# Designing a minibinder against a Laceyella ChrR cupin-like domain-containing protein

Target sequence: MNRIYLIRRNERDYIQVGSGVSMSYLRKEADEYSLVLKMEPGSRFPMHGHHGGEQIYVVNGRVKIGQFELNEGDYFFTPFNHTQTLETEEGCNLLVCSAKKVDSAHHFSQAETTA

Starting binder (94 residues): MTKEEYKKKYKKHIEKGIKKIEKFAKERNLTVKEKELEGMPEFRSFFIFGPDTDDPDDPIAYANIDLRALEKGEPLHVYIKLQDGGPVYRIEVN

Here is the predicted structure of the unmutated complex.
Amino acid sequence: MNRIYLIRRNERDYIQVGSGVSMSYLRKEADEYSLVLKMEPGSRFPMHGHHGGEQIYVVNGRVKIGQFELNEGDYFFTPFNHTQTLETEEGCNLLVCSAKKVDSAHHFSQAETTA
Amino acid sequence: MTKEEYKKKYKKHIEKGIKKIEKFAKERNLTVKEKELEGMPEFRSFFIFGPDTDDPDDPIAYANIDLRALEKGEPLHVYIKLQDGGPVYRIEVN
């Protein structure tokens, strides 16, 4: 699948994955994916981490991930073997991308910057 | 509601949902383990593993039961998502 393609916003195909929660795949390559997670107001979702971890970007709206509150434009990374509670009061759209399985927490972390 | 309140109130629905997940796995020669959740009393989650592994870091699918559908007067479904971007199965629980 090494080719250029485009998916327009109105061409997304959503699949329900929970009450008030649906997803649309943008990219699927073996065990890697990119998707849009759409959460209706008041919804909750237990997101089970990909074995390489997951990258989450808030396209719009607001979401609480575990104890962190994220706003439009914020980026969140969850390492493998983690389940995170996603909650939204007003609804949100999230870009969720699998990460490559690596043996390192040193590439990116605020915790690595503690003196 | 607490996890114990959900378990008591929806005991039959939960049991039927688990049986749907177990049937899905058995039909495909897969194994199922429940994943304990913190702070999400309305959910029950399960990891599904391929026939050659039950490595907790490498499930091939996840299953979720979201009991809030019942609080809203809606039918309960089990959602089974394949890890590798395969189909999502949505199985009604009656």

The site lay mostly on the target's strands, around Ile15 to Gly18 and Arg44 to His48. The binder faced it with its own strands and nearby loops. Structures and binding outcomes alike were computed, not measured. Each step altered the best design so far, called the reference, and every change was to the binder.

## Step 1: p.Met40Glu

Think of p.Met40Glu as a predicted downgrade to binding. The binder's loop residue Met40 had rested against target Pro46 and Thr85, and with glutamate no reliable complex emerged. A charge probably suited this largely nonpolar patch poorly. Methionine stayed.

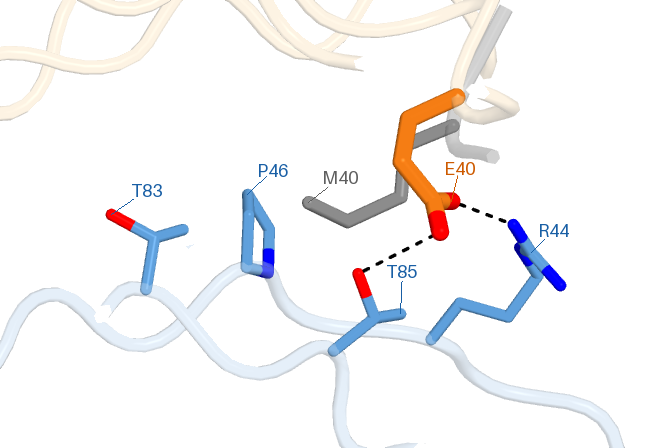
The p.Met40Glu change near target Arg44, Pro46 and Thr85, with the old side chain gray, the new one orange and target residues blue. Throughout, dashed lines are the polar contacts of just the one model drawn; only those that persist from model to model count as bonds in the text.

## Step 2: p.Met40Arg and p.Gln83Leu

Together, p.Met40Arg and p.Gln83Leu gave a far worse predicted binder. In the binder's loops, Met40 had covered target Pro46, while Gln83 had only grazed target His50 and its surroundings. The variant could not be placed with confidence and was dropped. Charge at position 40 was again a suspect, though not tested alone here.

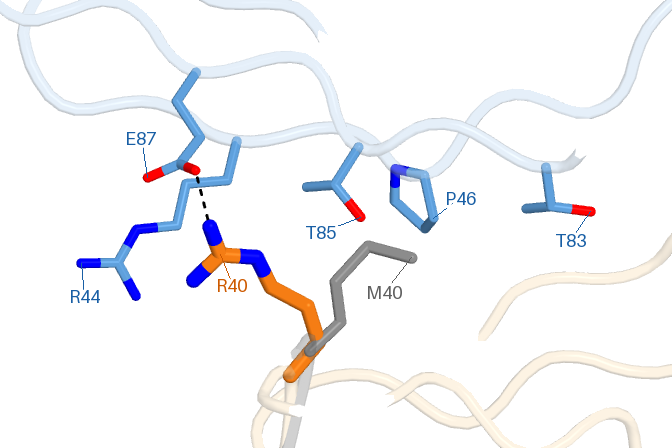
The p.Met40Arg change near target Arg44, Pro46, Thr85 and Glu87.

## Step 3: p.Arg68Lys

The p.Arg68Lys variant was predicted to bind more strongly than the reference. On the binder's second helix, Arg68 had hydrogen-bonded to the backbone of target Gly42, close to the like charge of target Arg44. Lysine made no lasting contact. Less repulsion may have helped in this setting, but the contacts did not settle the cause. The change was kept.

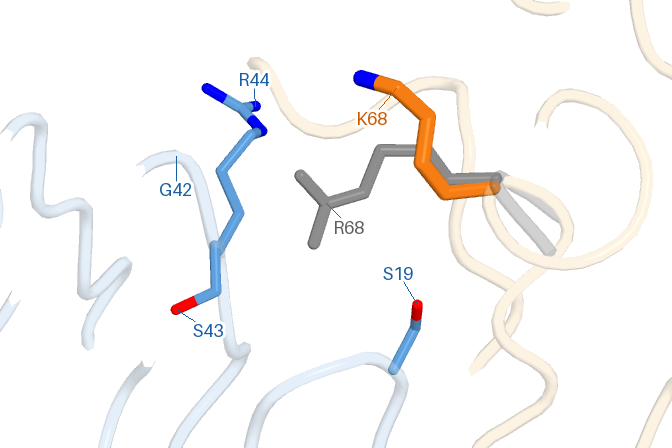
The p.Arg68Lys change near target Ser19, Gly42 and Arg44.

## Step 4: p.Met40Leu and p.Tyr79Trp

The binder with p.Met40Leu and p.Tyr79Trp was a stronger predicted hit and became the reference. Leu40 kept methionine's contacts, by then target Arg44, Phe45, Pro46 and Thr85, and added Glu87. On the binder's fourth strand, Trp79 covered target Gln16 to Gly18 as tyrosine had, without the hydrogen bond to Gln16.

Elsewhere, three hydrogen bonds disappeared and binder Asp55 gained a salt bridge to target Lys101. A better nonpolar fit may have outweighed the losses, but neither change could be credited alone.

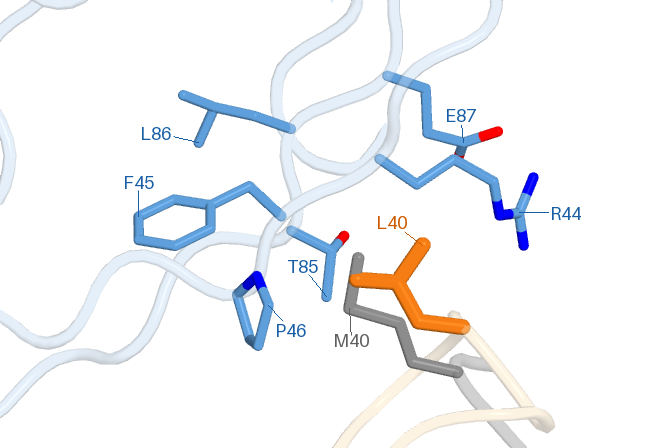
The p.Met40Leu change near target Arg44, Phe45, Pro46, Thr85 and Glu87.

## Step 5: p.Leu37Met and p.Glu42Tyr

The computed outcome of p.Leu37Met with p.Glu42Tyr was a large loss of target engagement. Binder residue 37 moved from target Pro46 to Thr83. In the same loop, Tyr42 hydrogen-bonded to target Glu87 but lacked glutamate's salt bridge to target Arg44. Binder Leu40 also came off target Arg44 to Pro46, suggesting that the loop had been unseated. Both changes were discarded.

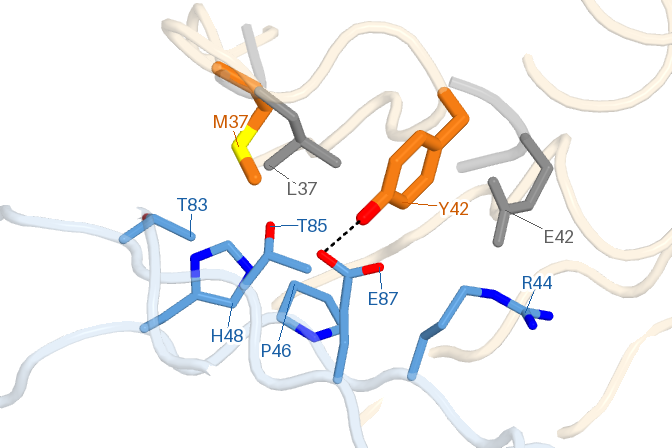
The p.Leu37Met and p.Glu42Tyr changes near target Arg44, Pro46, Thr83 and Glu87.

## Step 6: p.Phe43Val and p.Asn64Gln

Our calculations indicated that p.Phe43Val with p.Asn64Gln strongly disfavored complex formation. Phe43, on the binder's second strand, had lain against target Arg44 and Pro46. Asn64, on the third, had touched target Pro46 and hydrogen-bonded to His48. No dependable arrangement was found, and the reference stood. Valine may have been too small to replace the ring, though its effect was not isolated.

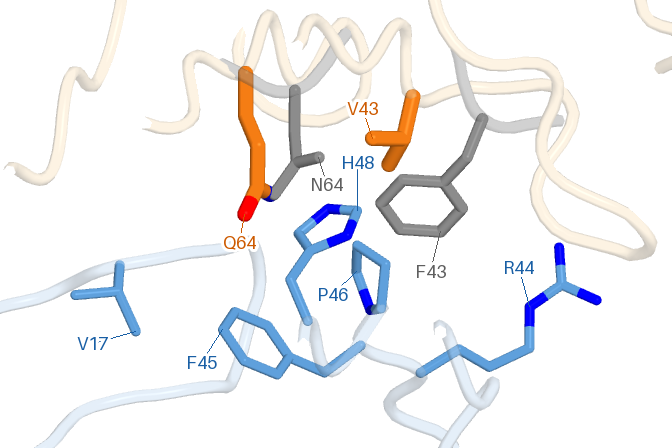
The p.Phe43Val and p.Asn64Gln changes near target Arg44, Pro46 and His48.

## Step 7: p.Pro41Trp and p.Val88Ser

The pair p.Pro41Trp and p.Val88Ser amounted to a large predicted downgrade and was dropped. The binder's loop residue Pro41 had brushed target Arg44, and tryptophan found no steady partner. On the fifth strand, Ser88 traded valine's packing against target Ile15 and Val17 for a hydrogen bond to the Gln16 backbone. Losing either nonpolar cover or proline's rigidity could have been responsible.

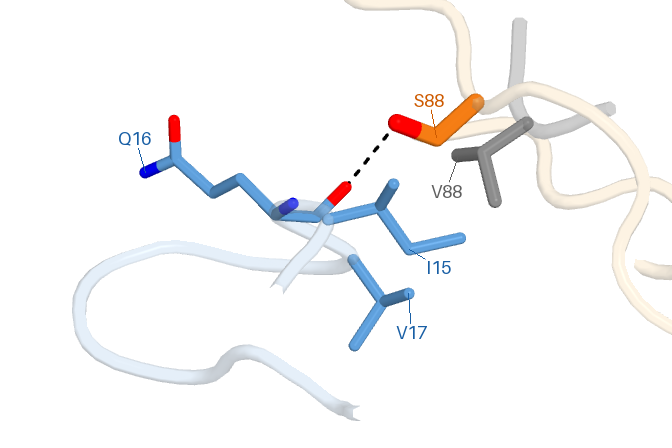
The p.Val88Ser change near target Ile15, Gln16 and Val17.

## Step 8: p.Asp55Glu

By prediction, p.Asp55Glu was probably a neutral change. Lengthening this binder loop side chain kept its charge but removed the salt bridge to target Lys101, which suggested that the bridge contributed little. Aspartate stayed.

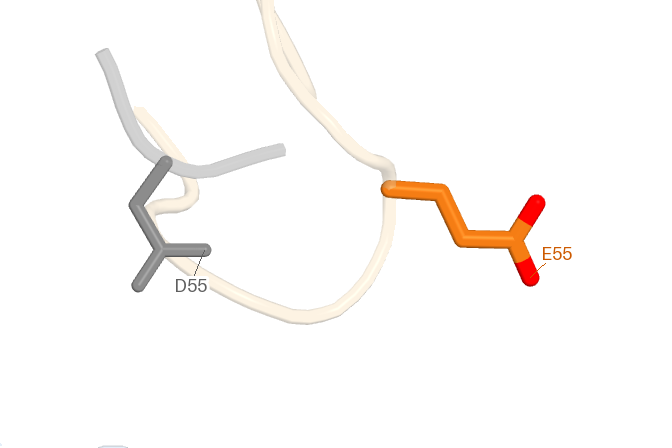
The p.Asp55Glu change, with the old binder laid onto the new pose and no target residue close enough to draw.

## Step 9: p.Lys68Arg

The p.Lys68Arg variant was expected to bind more strongly than the reference, and replaced it. Where lysine had no stable contact, arginine regained the hydrogen bond to the backbone of target Gly42 and now also lay against target Arg44, despite their like charges. This reversed step 3, so the preference here may have depended on the intervening changes at binder positions 40 and 79.

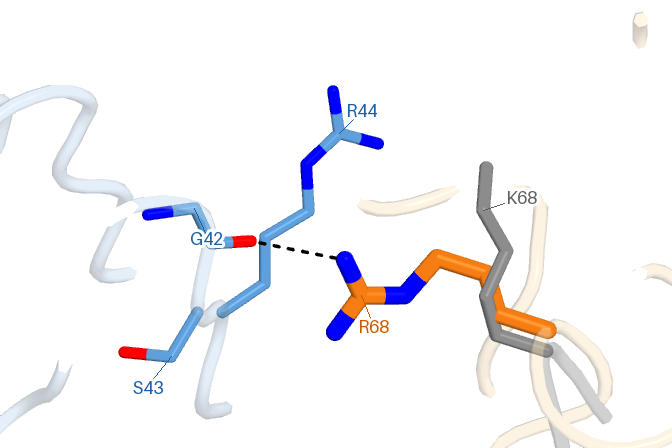
The p.Lys68Arg change near target Gly42, Ser43 and Arg44.

## Step 10: p.Phe43Trp and p.Tyr62Phe

The binder with p.Phe43Trp and p.Tyr62Phe was a far weaker predicted hit than the reference. Trp43 added contacts with target Gly18, Phe45 and the Arg44 backbone. Phe62, on the binder's third strand, kept target His48 but lost target Phe45. The binder shifted, and its Leu40 lost some packing, perhaps because the larger ring at 43 needed room. Neither change was kept.

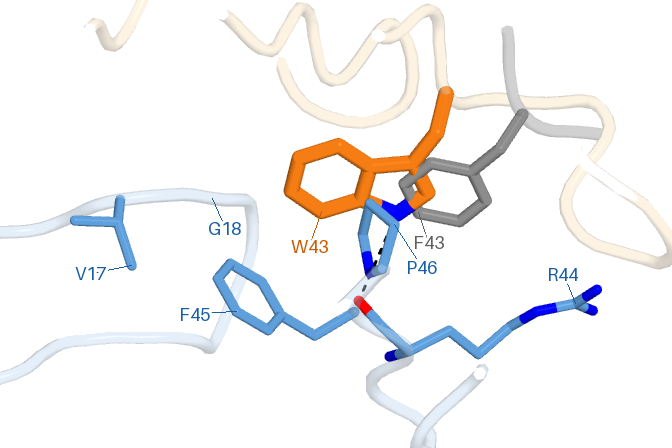
The p.Phe43Trp change near target Gly18, Arg44, Phe45 and Pro46.

## Step 11: p.Gly85Trp

The modelled outcome of p.Gly85Trp was essentially no change in engagement. This binder loop position exchanged a backbone hydrogen bond to target Tyr25 for packing against Tyr25 and Lys28. Neighboring binder residues gained contacts, but Lys81 left target Met23 and Val88 left target Val17. Gains and losses apparently cancelled, and glycine stayed.

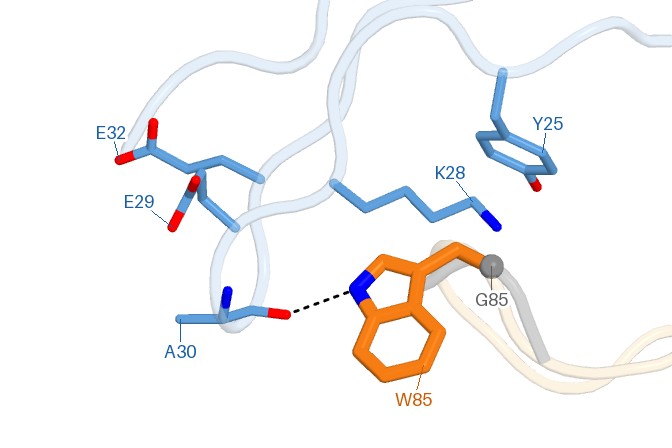
The p.Gly85Trp change near target Tyr25, Lys28 and Ala30.

## Step 12: p.Ser45Phe and p.Asn64Gln

Our calculations indicated that p.Ser45Phe with p.Asn64Gln favored complex formation, and both were carried forward. On the binder's second strand, serine had scarcely reached target Pro46 and His48, whereas phenylalanine lay against both and Thr83. Binder Gln64 gave up the hydrogen bond to target His48 and touched target Phe45 as well as Pro46. Binder Asp58 and Gln83 gained hydrogen bonds to target His50.

The ring plausibly filled a gap, although neither change was tested alone. That Gln64 was tolerated here pointed to Val43 as the likelier problem in step 6.

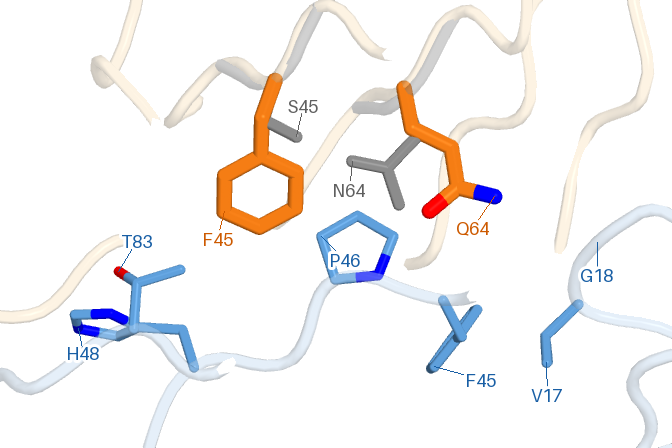
The p.Ser45Phe and p.Asn64Gln changes near target Phe45, Pro46, His48 and Thr83.

## Step 13: p.Leu37His and p.Leu40Asn

Think of p.Leu37His with p.Leu40Asn as a severe downgrade to predicted binding. Both binder leucines had pressed against target Pro46, and their polar replacements yielded no trustworthy complex. As in steps 1 and 2, this patch seemed to need nonpolar partners. The leucines stayed.

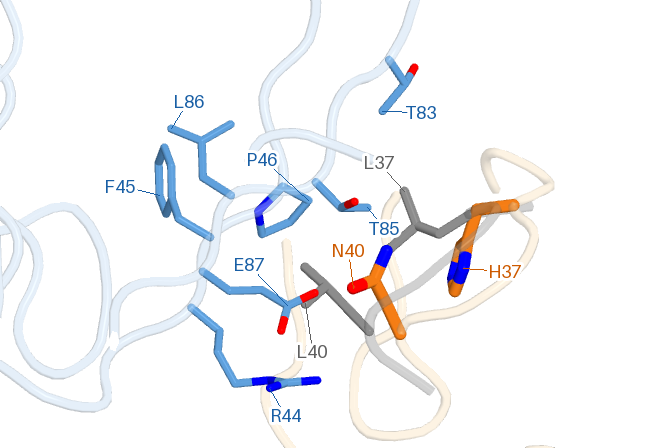
The p.Leu37His and p.Leu40Asn variant laid onto the earlier design's pose, near target Pro46, Thr85 and Glu87.

## Step 14: p.Leu37Lys and p.Phe43Tyr

Combining p.Leu37Lys and p.Phe43Tyr gave a far worse binder by computation. Both original side chains had touched target Pro46, and the variant had no reliable placement. A new charge, an added hydroxyl or both may have disturbed that nonpolar cluster. The reference stood.

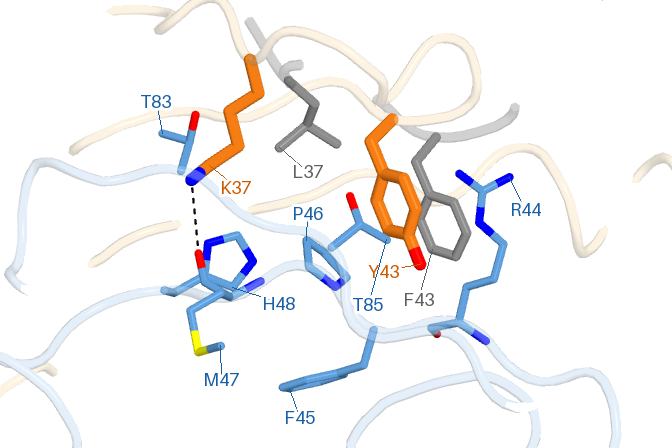
The p.Leu37Lys and p.Phe43Tyr changes near target Arg44, Pro46 and Thr83.

## Step 15: p.Phe43Asp and p.Gln64Leu

The variant with p.Phe43Asp and p.Gln64Leu was predicted to bind much less strongly than the reference. Binder Phe43 and Gln64 had together covered target Arg44 to Pro46, and no credible complex remained. Replacing a ring with a short, charged group was a plausible cause, though leucine's share was unknown. Both changes were dropped.

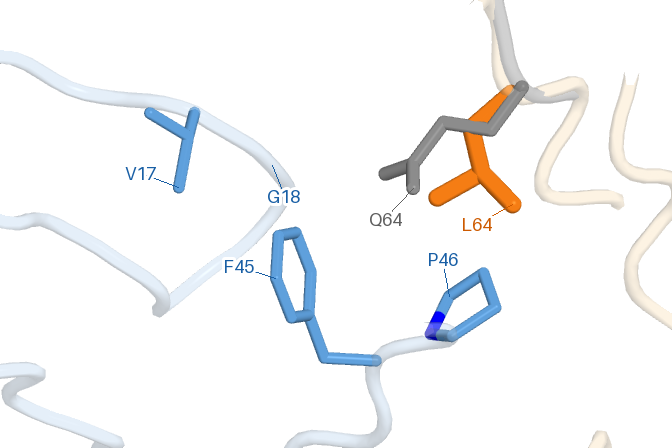
The p.Gln64Leu change, with the variant laid onto the earlier design's pose, near target Val17, Phe45 and Pro46.

## Step 16: p.Phe45Tyr and p.Gln64Met

The binder with p.Phe45Tyr and p.Gln64Met was a comparable predicted hit to the reference, which was retained. Tyr45 kept target Pro46 and Thr83 but lost His48, while Met64 touched target Phe45 and Pro46 as glutamine had. Side chains of similar size and shape apparently sufficed.

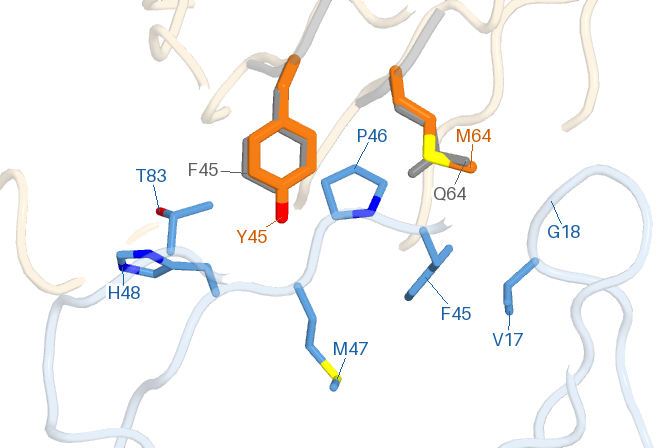
The p.Phe45Tyr and p.Gln64Met changes near target Phe45, Pro46, His48 and Thr83.

## Step 17: p.Lys81Glu

The predicted outcome of p.Lys81Glu was a loss of engagement. On the binder's fourth strand, Lys81 had stretched across target Val17 and Met23 and hydrogen-bonded to Tyr25. Glutamate hardly reached them, probably because it was shorter and brought its negative charge near nonpolar surface. Lysine stayed.

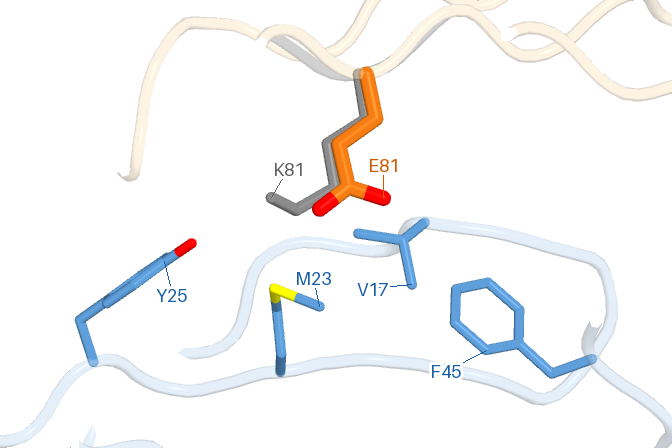
The p.Lys81Glu change near target Val17, Met23 and Tyr25.

## The resulting design

The best design came from step 12: MTKEEYKKKYKKHIEKGIKKIEKFAKERNLTVKEKELEGLPEFRFFFIFGPDTDDPDDPIAYAQIDLRALEKGEPLHVWIKLQDGGPVYRIEVN

It carried p.Met40Leu, p.Ser45Phe, p.Asn64Gln and p.Tyr79Trp. Its interface was modelled with confidence, and its predicted binding was far better than at the start.

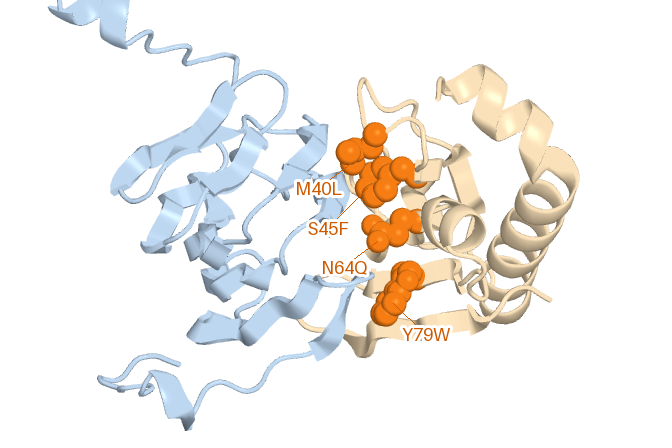
The final complex, with the target pale blue, the binder pale orange and side chains that differ from the start as orange spheres.

## What the predictions favored

The predictions favored nonpolar cover around target Pro46: binder leucines at 37 and 40, phenylalanine at 43, and an aromatic ring at 45 paired with glutamine or methionine at 64. Around target Val17, the best design used binder Trp79, Lys81 and Val88. Beside target Arg44 it kept binder Glu42 and Arg68, although the preference at 68 depended on context.

The calculations argued against charged or polar residues at binder positions 37 and 40, and against glutamate at 81. Replacing binder Phe43 also looked best avoided: every such variant fared far worse, though each carried a second change.